Scientist: The target is a DUF3368 domain-containing protein from Thermodesulfobacteriales: MPEKFVVNASPLIILGKINQLHLLPSLADELVVPYGVFKEILAGSPGDPAREWLNGPGKAFVKEIGPLEPEVLKWDLGLGETEVLTFAYRNRDFIALLDDRAARKCAKTLDIKTKGTLAILVLARKRKLLPDITTVLDRIEQAGFYVSPSLLKAVKRLASE

The starting nanobody, numbered sequentially along its chain, is: QVQLVESGGGLVQAGGSLRLSCAASGRTFSAYDMGWFRQAPGKEREFVAAILWSGGSTYYADSVKGRFTISRDNAKNTVYLQMNSLKPEDTAVYYCAATRTDFFDPGGGASYYWGQGTQVTVSS

This is the structural model for those sequences.
Amino acid sequence: MPEKFVVNASPLIILGKINQLHLLPSLADELVVPYGVFKEILAGSPGDPAREWLNGPGKAFVKEIGPLEPEVLKWDLGLGETEVLTFAYRNRDFIALLDDRAARKCAKTLDIKTKGTLAILVLARKRKLLPDITTVLDRIEQAGFYVSPSLLKAVKRLASE
Amino acid sequence: QVQLVESGGGLVQAGGSLRLSCAASGRTFSAYDMGWFRQAPGKEREFVAAILWSGGSTYYADSVKGRFTISRDNAKNTVYLQMNSLKPEDTAVYYCAATRTDFFDPGGGASYYWGQGTQVTVSS
């Protein structure tokens, strides 16, 4: 079943650093990168893979979101998160890709579907877009990210079914 | 915004103890996972210890397990690292970190906050 994603900066940055940005257009029928998210990533380091991707093949997914949703603004989140949630609030068939716990709590409160970066990797493994989950989790750690041991164990369990 | 300020570093003899503190200001401290990382000269920043926002579960790098203890005081917006039985290889700049995501990102970002660090030097 094809997915529709609207994506925040954190999943793009992490997938970029582990060389897995291709998973997003592979899993999704529609992919939206809000303009505020685009700006946040362009303000980052010139060598960042997510920045390079957004200046190339990822540019086609960038959209202006329009006026911000008052129900989302109440949560005092960052601009990118606010635009992601605004878009998803108005487009209920989209899944908001968010890693921040406050942003995900906002989504749950407003009945917005959401997934974090680790959930995307589990989905990609289940659809056989990844040969195994352990190699990708190793790449995350090699890129300098820390994930708690209990969460790593849970991700490996979910990916193996 | 969350601002983090480390203190308690210094020079100590091998076998000695230090207690690092990290004072947090800004947004609600209790919503964050807190951690300590360290960076020795010429090395990559490495994980030392973490304490989760929910339930207070703690995690340690193998190199410090049994010697270091992380704790937090949400009323004082402070996280601590008690370092016992210090070794020369513990010499590093120690950084406090905060996140509301599943990841600590050493490069930083909107959901990741880092202090400026405090020097710990362990003499042999």
């Amino acid at each position: 079943m094809p997915e529709k994603f609207v994506v925040n900066a954190s999943p793009l940055i992490i997938l970029g650093k582990i060389n897995q940005l291709h998973l997003l257009p592979s899993l999704a029928d529609e992919l939206v990168v809000p303009y505020g998210v685009f700006k946040e990533i362009l303000a980052g380091s010139p060598g960042d893979p997510a920045r390079e991707w957004l200046n190339g093949p990822g540019k086609a997914f960038v959209k202006e979101i329009g006026p911000l949703e008052p129900e989302v603004l109440k949560w005092d989140l960052g601009l990118g998160e606010t635009e992601v949630l605004t878009f998803a609030y108005r487009n209920r068939d989209f899944i908001a890709l968010l890693d921040d716990r406050a942003a995900r709590k906002c989504a749950k409160t407003l009945d917005i579907k959401t997934k974090g970066t680790l959930a995307i990797l589990v989905l990609a493994r289940k659809r056989k877009l990844l040969p195994d989950i352990t190699t990708v989790l190793d790449r995350i750690e090699q890129a300098g990210f820390y994930v708690s041991p209990s969460l790593l164990k849970a991700v490996k369990r979910l990916a193996s079914e | 915004q969350v601002q983090l300020v480390e203190s308690g570093g210094g020079l100590v003899q091998a076998g000695g103890s230090l207690r690092l503190s990290c004072a947090a200001s800004g947004r609600t401290f209790s919503a964050y996972d807190m951690g300590w990382f360290r960076q020795a000269p010429g090395k990559e920043r490495e994980f030392v210890a973490a304490i989760l926002w929910s339930g207070g579960s703690t995690y340690y790098a193998d190199s410090v397990k049994g010697r270091f203890t992380i704790s937090r005081d949400n009323a004082k917006n402070t996280v601590y690292l008690q370092m016992n039985s210090l070794k020369p290889e513990d010499t590093a700049v120690y950084y406090c970190a905060a996140t509301r995501t599943d990841f600590f990102d050493p490069g930083g970002g909107a959901s990741y906050y880092w202090g400026q660090g405090t020097q710990v030097t362990v003499s042999s």

Every structure and effect here is a computed prediction, unconfirmed by experiment.

What does R100V in the binder's CDR3 do?

Colleague: It is predicted to be strongly deleterious. Binder Arg100 lies against target Asp100 in a salt bridge, and its backbone hydrogen-bonds to that of target Arg101. Valine is too short and lacks the charge to replace it. The variant has no reliable pose, so blaming the lost salt bridge is an inference.

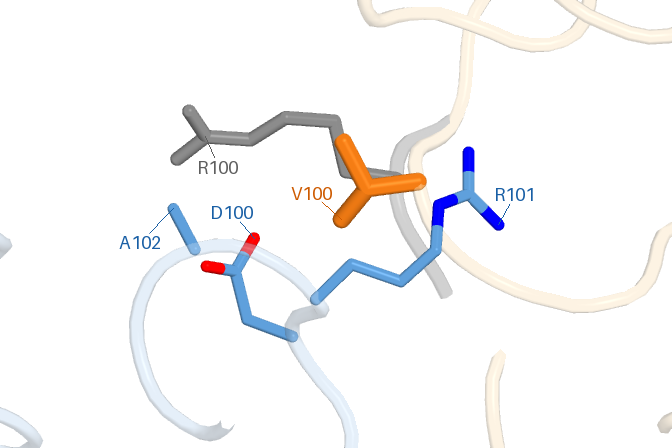
R100V overlaid on the earlier pose, with the old side chain gray, the new one orange, and target Asp100, Arg101 and Ala102 blue. Only one of the repeated predictions is pictured each time, with dashes for its possible hydrogen bonds; a bond that most other predictions lack is treated as absent in the text.

Scientist: What about T99V with R100T?

Colleague: That pair comes out far behind in the prediction. Binder Thr99 bonds to target Arg101 through its backbone, which valine could in principle preserve, but threonine at 100 cannot form the salt bridge. The new contacts are uncertain.

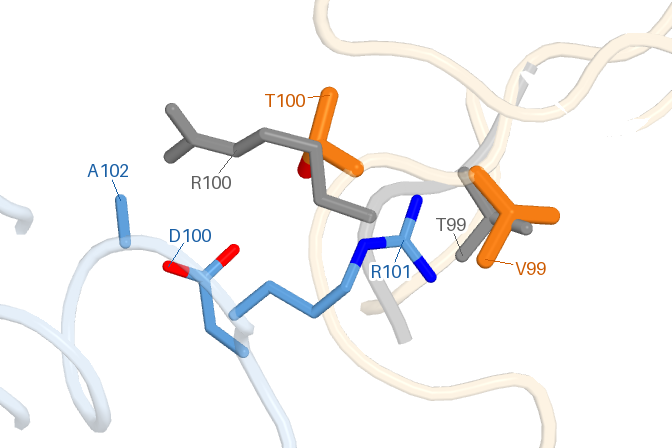
T99V and R100T overlaid on the earlier pose, beside target Asp100, Arg101 and Ala102.

Scientist: And a larger residue, R100Y?

Colleague: The prediction is strongly deleterious, with no dependable placement. Tyrosine offers bulk and a hydroxyl, but apparently neither replaces a positive charge beside target Asp100.

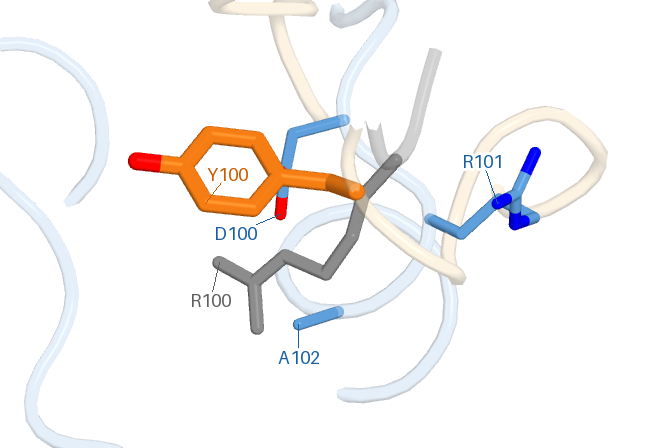
R100Y superimposed on the earlier pose, with target Asp100, Arg101 and Ala102.

Scientist: How does R100T fare alone?

Colleague: It falls far behind in the prediction, again without a settled pose, so it is damaging even without T99V. Hydrophobic, aromatic and small polar replacements all lose here, suggesting that arginine's charge and reach matter.

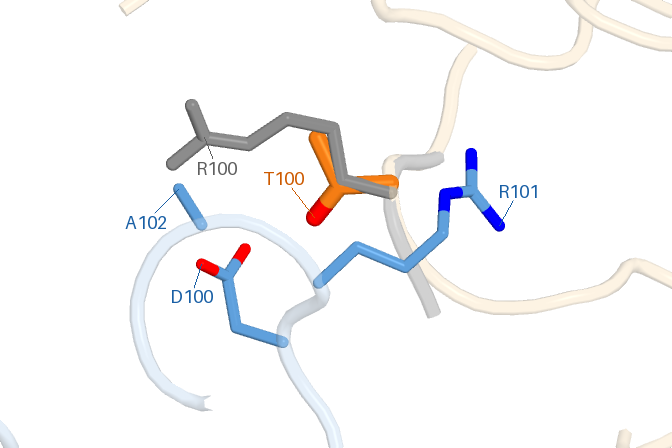
R100T overlaid on the earlier pose, near target Asp100, Arg101 and Ala102.

Scientist: What happens with T101K and D105K, further along CDR3?

Colleague: Together they are predicted to be deleterious. Binder Thr101 rests against target Asp99 and bonds through its backbone to target Arg101, while binder Asp105 touches target Phe145. Added positive charge may sit poorly near the target's basic residues, but the lysines cannot be placed reliably, and neither can be singled out.

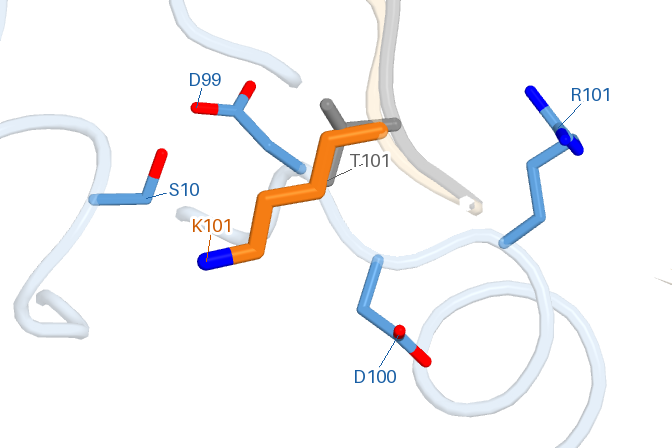
T101K with target Ser10, Asp99, Asp100 and Arg101.

Scientist: And T99F with D105E?

Colleague: This variant comes out far behind in the prediction. Phenylalanine might crowd the binder backbone where it meets target Arg101, while glutamate keeps a charge beside target Phe145. Without a trustworthy pose, the cause stays open.

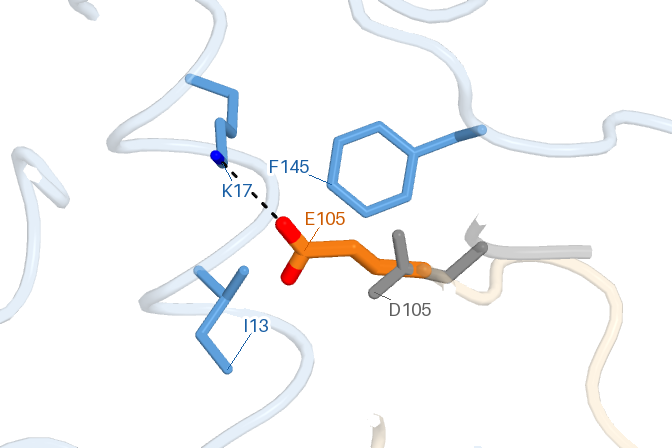
D105E with target Ile13, Lys17 and Phe145.

Scientist: What do D102S and F103W do together?

Colleague: They are predicted to be strongly deleterious. Binder Asp102 forms a salt bridge with target Arg104 and touches Leu151. Binder Phe103 fills a largely hydrophobic pocket lined by target Ile14, Thr117, Leu118, Ile140, Phe145 and Val147. Serine drops the charge and tryptophan may be too large; either could explain why no clear pose emerges.

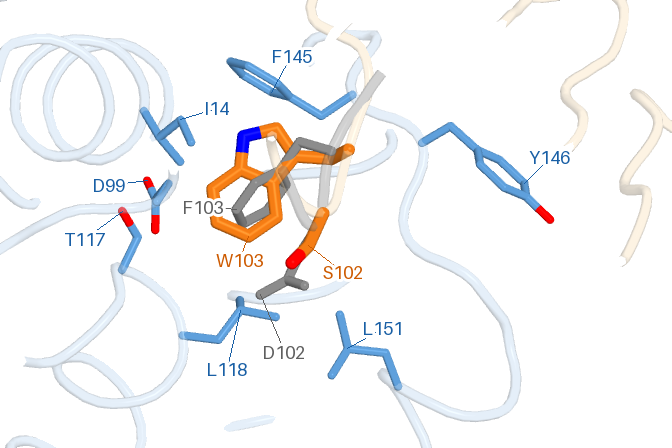
D102S and F103W with target residues including Ile14, Leu118, Phe145 and Leu151.

Scientist: How about D105Y with P106M, still on the starting design?

Colleague: That comes out far ahead in the prediction and becomes the current lead. Where binder Asp105 touches only target Phe145, Tyr105 also reaches target Lys17 and Gly144. Binder Met106 keeps proline's contact with target Gly144, adds a backbone hydrogen bond to it, and lies against target Tyr146.

An aromatic ring plausibly suits this patch better than a carboxylate, and replacing proline frees a backbone NH for bonding. Elsewhere, binder Leu52 gains target Ser148, while binder Tyr59 loses target Ser148 and Pro149. The credit belongs to the pair, since neither substitution is isolated.

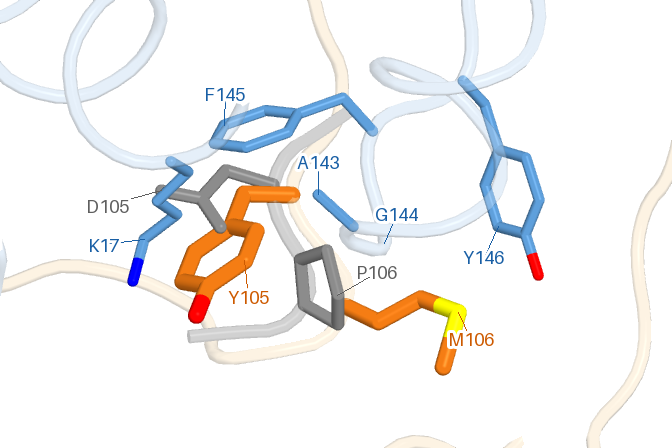
D105Y and P106M with target Lys17, Gly144, Phe145 and Tyr146.

Scientist: With those carried forward, what does F103N do?

Colleague: It is predicted to be strongly deleterious, leaving the pose uncertain. A small polar amide probably cannot fill the space that binder Phe103 occupies among target Ile14, Leu118 and Phe145.

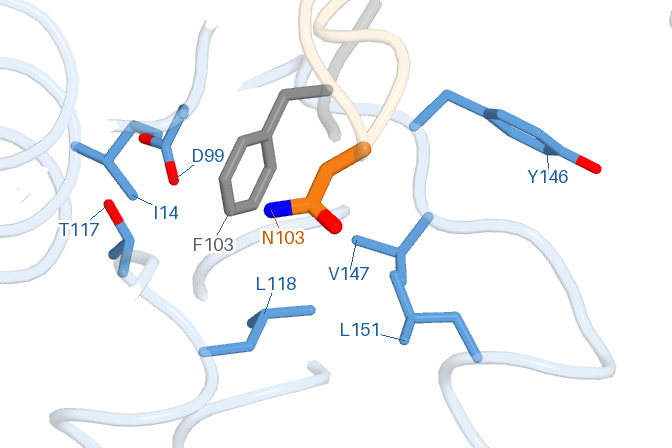
F103N with target residues including Ile14, Thr117, Leu118 and Val147.

Scientist: And F103Y?

Colleague: This substitution is predicted to be beneficial and joins the current lead. Binder Tyr103 keeps the ring against target Ile14, Asp99 and Phe145 and adds a hydrogen bond to target Ser10. It gives up target Thr117, Leu118, Ile140 and Val147, apparently trading some hydrophobic packing for a polar anchor.

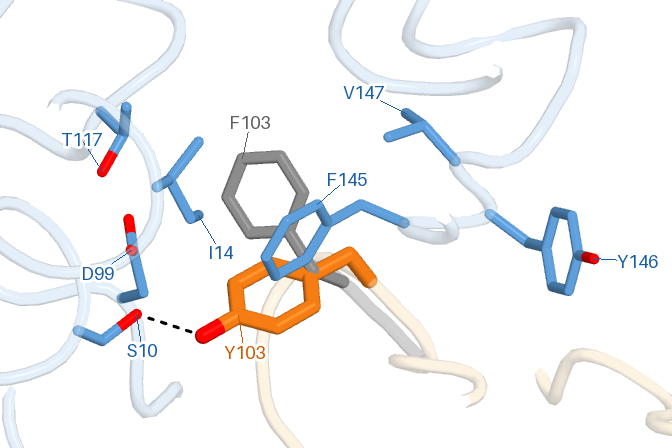
F103Y with target residues including Ser10, Ile14, Asp99 and Phe145.

Scientist: What about D33N in CDR1?

Colleague: It comes out ahead in the prediction and is kept. Binder Asp33 pairs with target Arg101 in the starting design, but by this stage it has no consistent target contact, and neither does Asn33. Binder Asp102, however, gains a salt bridge to target Arg101 while losing a backbone bond to target Asp99. Removing a competing negative charge may encourage that pairing, though the link is indirect.

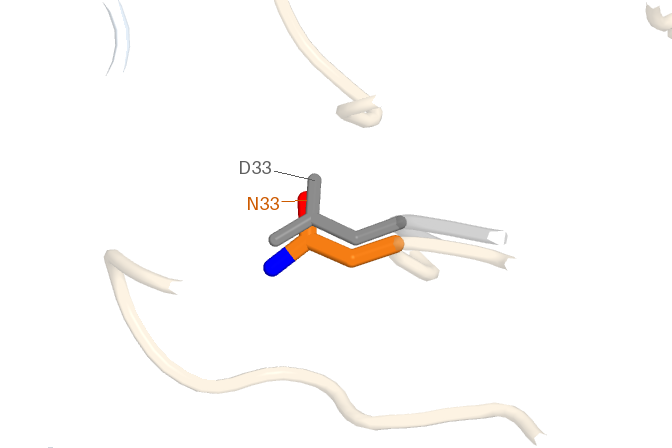
D33N, with no target residue close enough to be drawn.

Scientist: How does Y59L in CDR2 compare?

Colleague: In the prediction, it comes out behind the current lead. There, binder Tyr59 rests on target Tyr146 and hydrogen-bonds to the backbone of target Val147. Leucine keeps the packing but cannot make that bond, a plausible cost. Target Tyr146 also changes partners, losing binder Phe47 and Met106 and gaining binder Leu52 and Ser57.

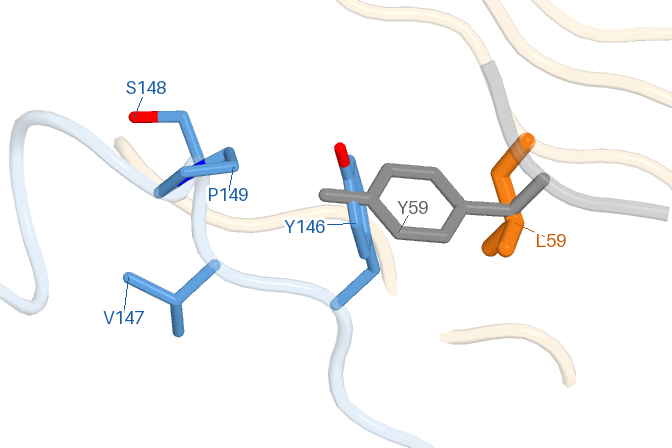
Y59L with target Tyr146, Val147, Ser148 and Pro149.

Scientist: And Y112S, toward the end of CDR3?

Colleague: That is predicted to be deleterious. Binder Tyr112 bonds to target Ser10 in the starting design, but now neither it nor serine engages the target consistently. Binder Leu52 loses target Val147 and Ser148, and binder Tyr59 shifts from target Tyr146 to Ser148 and Pro149. Tyr112 may support the loop's shape, but direct contacts do not explain the result.

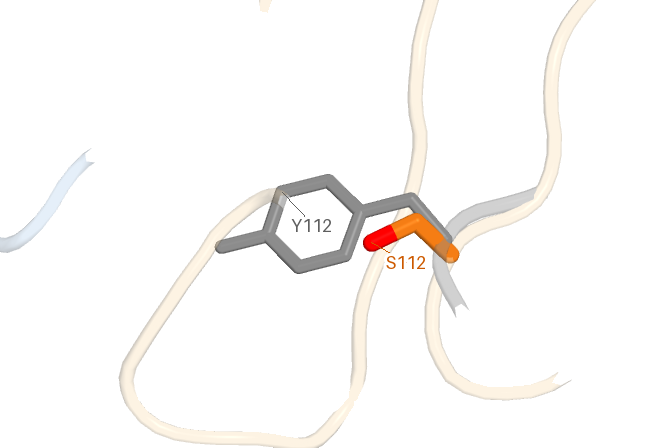
Y112S with the old binder overlaid on the new pose and no target residue near enough to draw.

Scientist: What if Y59L is combined with A110L in CDR3?

Colleague: The combination comes out behind in the prediction. Binder Leu59 again lacks the bond to target Val147, and binder position 110 makes no lasting target contact as alanine or leucine. The result resembles Y59L alone.

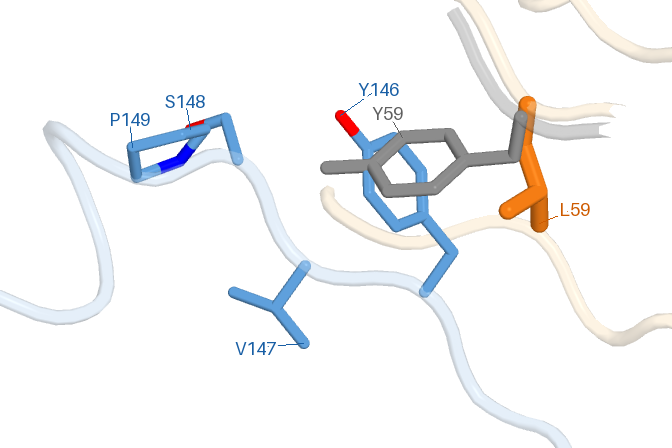
Y59L beside target Tyr146, Val147, Ser148 and Pro149.

Scientist: And A110L with Y112S?

Colleague: This pair is predicted to be neutral, so the current lead stays. Binder Leu110 now reaches target Ser10, Ile13 and Phe145, while binder Ser112 remains unengaged. Since Y112S alone is unfavorable, leucine's added packing may offset its cost, although that packing does not appear alongside Y59L.

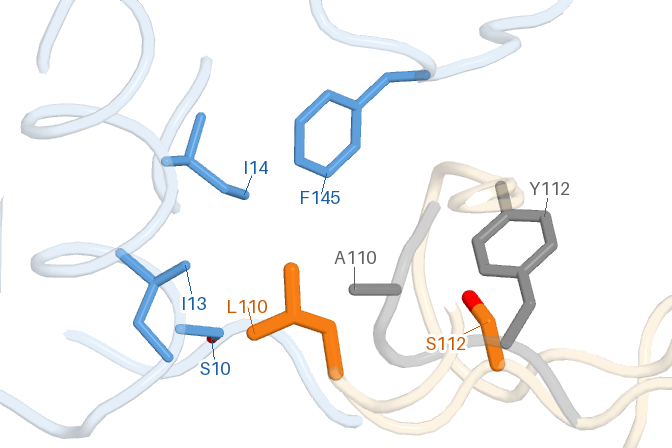
A110L and Y112S with the old binder overlaid on the new pose, beside target Ser10, Ile13, Ile14 and Phe145.

Scientist: What does the reversal Y103F do now?

Colleague: It comes out about level in the prediction, and binder Tyr103 is retained. Phenylalanine loses the bond to target Ser10 but recovers target Thr117, Leu118, Ile140 and Val147. Tyrosine's earlier advantage does not recur with D33N present, so its hydroxyl looks dispensable.

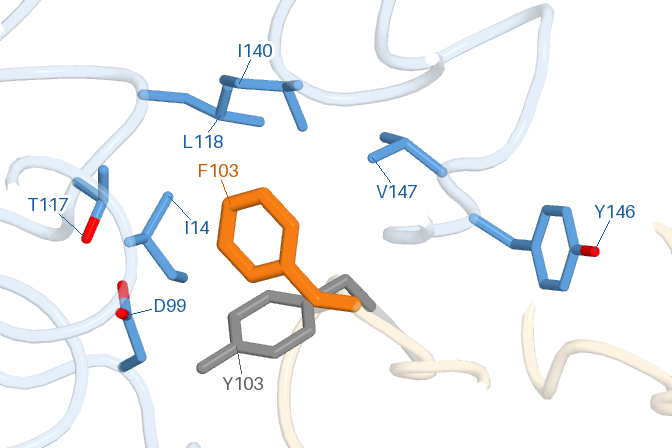
Y103F with target residues including Ile14, Thr117, Leu118, Ile140 and Val147.

Scientist: And its neighbor, F104L?

Colleague: That is predicted to be strongly deleterious. Both binder Phe104 and Leu104 form a backbone hydrogen bond with target Tyr146, so the contacts do not explain the loss. The ring might brace CDR3 in a way leucine cannot.

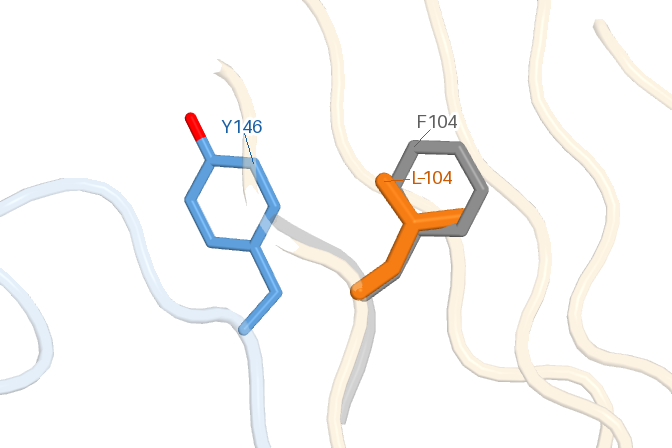
F104L with target Tyr146.

Scientist: Which design is best overall?

Colleague: The one carrying D33N, F103Y, D105Y and P106M, which comes out far ahead of the start and has a confidently predicted interface: QVQLVESGGGLVQAGGSLRLSCAASGRTFSAYNMGWFRQAPGKEREFVAAILWSGGSTYYADSVKGRFTISRDNAKNTVYLQMNSLKPEDTAVYYCAATRTDYFYMGGGASYYWGQGTQVTVSS

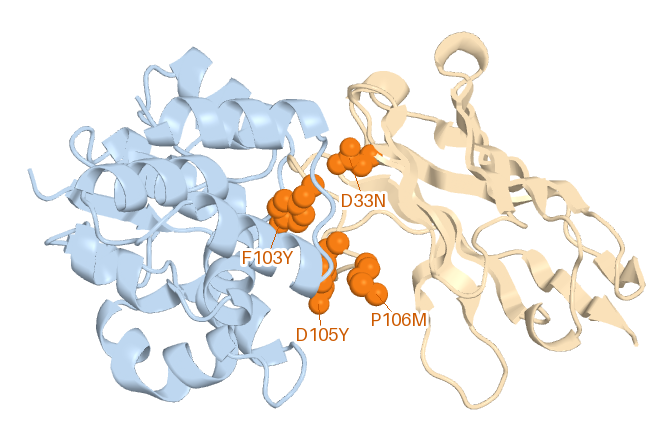
The whole final complex, with the target pale blue, the binder pale orange and side chains that differ from the start as orange spheres.

Scientist: What does this target want from a binder?

Colleague: The predictions favor an interface carried by CDR3, with complementary charges at one end: binder Arg100 against target Asp100, and binder Asp102 against target Arg101 and Arg104. They favor phenylalanine or tyrosine at binder position 103, beside target Ile14 and Phe145, and phenylalanine at binder position 104. Binder Tyr105 and Met106 together cover target Gly144 to Tyr146 with packing and a backbone bond.

Around that core, the preferred binder residues are neutral Asn33, Tyr59 with its bond to the target backbone, and Tyr112, unless Leu110 accompanies its change to serine. The predictions argue against uncharged replacements at binder position 100, a small polar residue at 103, and leucine at 59 or 104. They also disfavor T101K with D105K, T99F with D105E, and D102S with F103W, though only as pairs.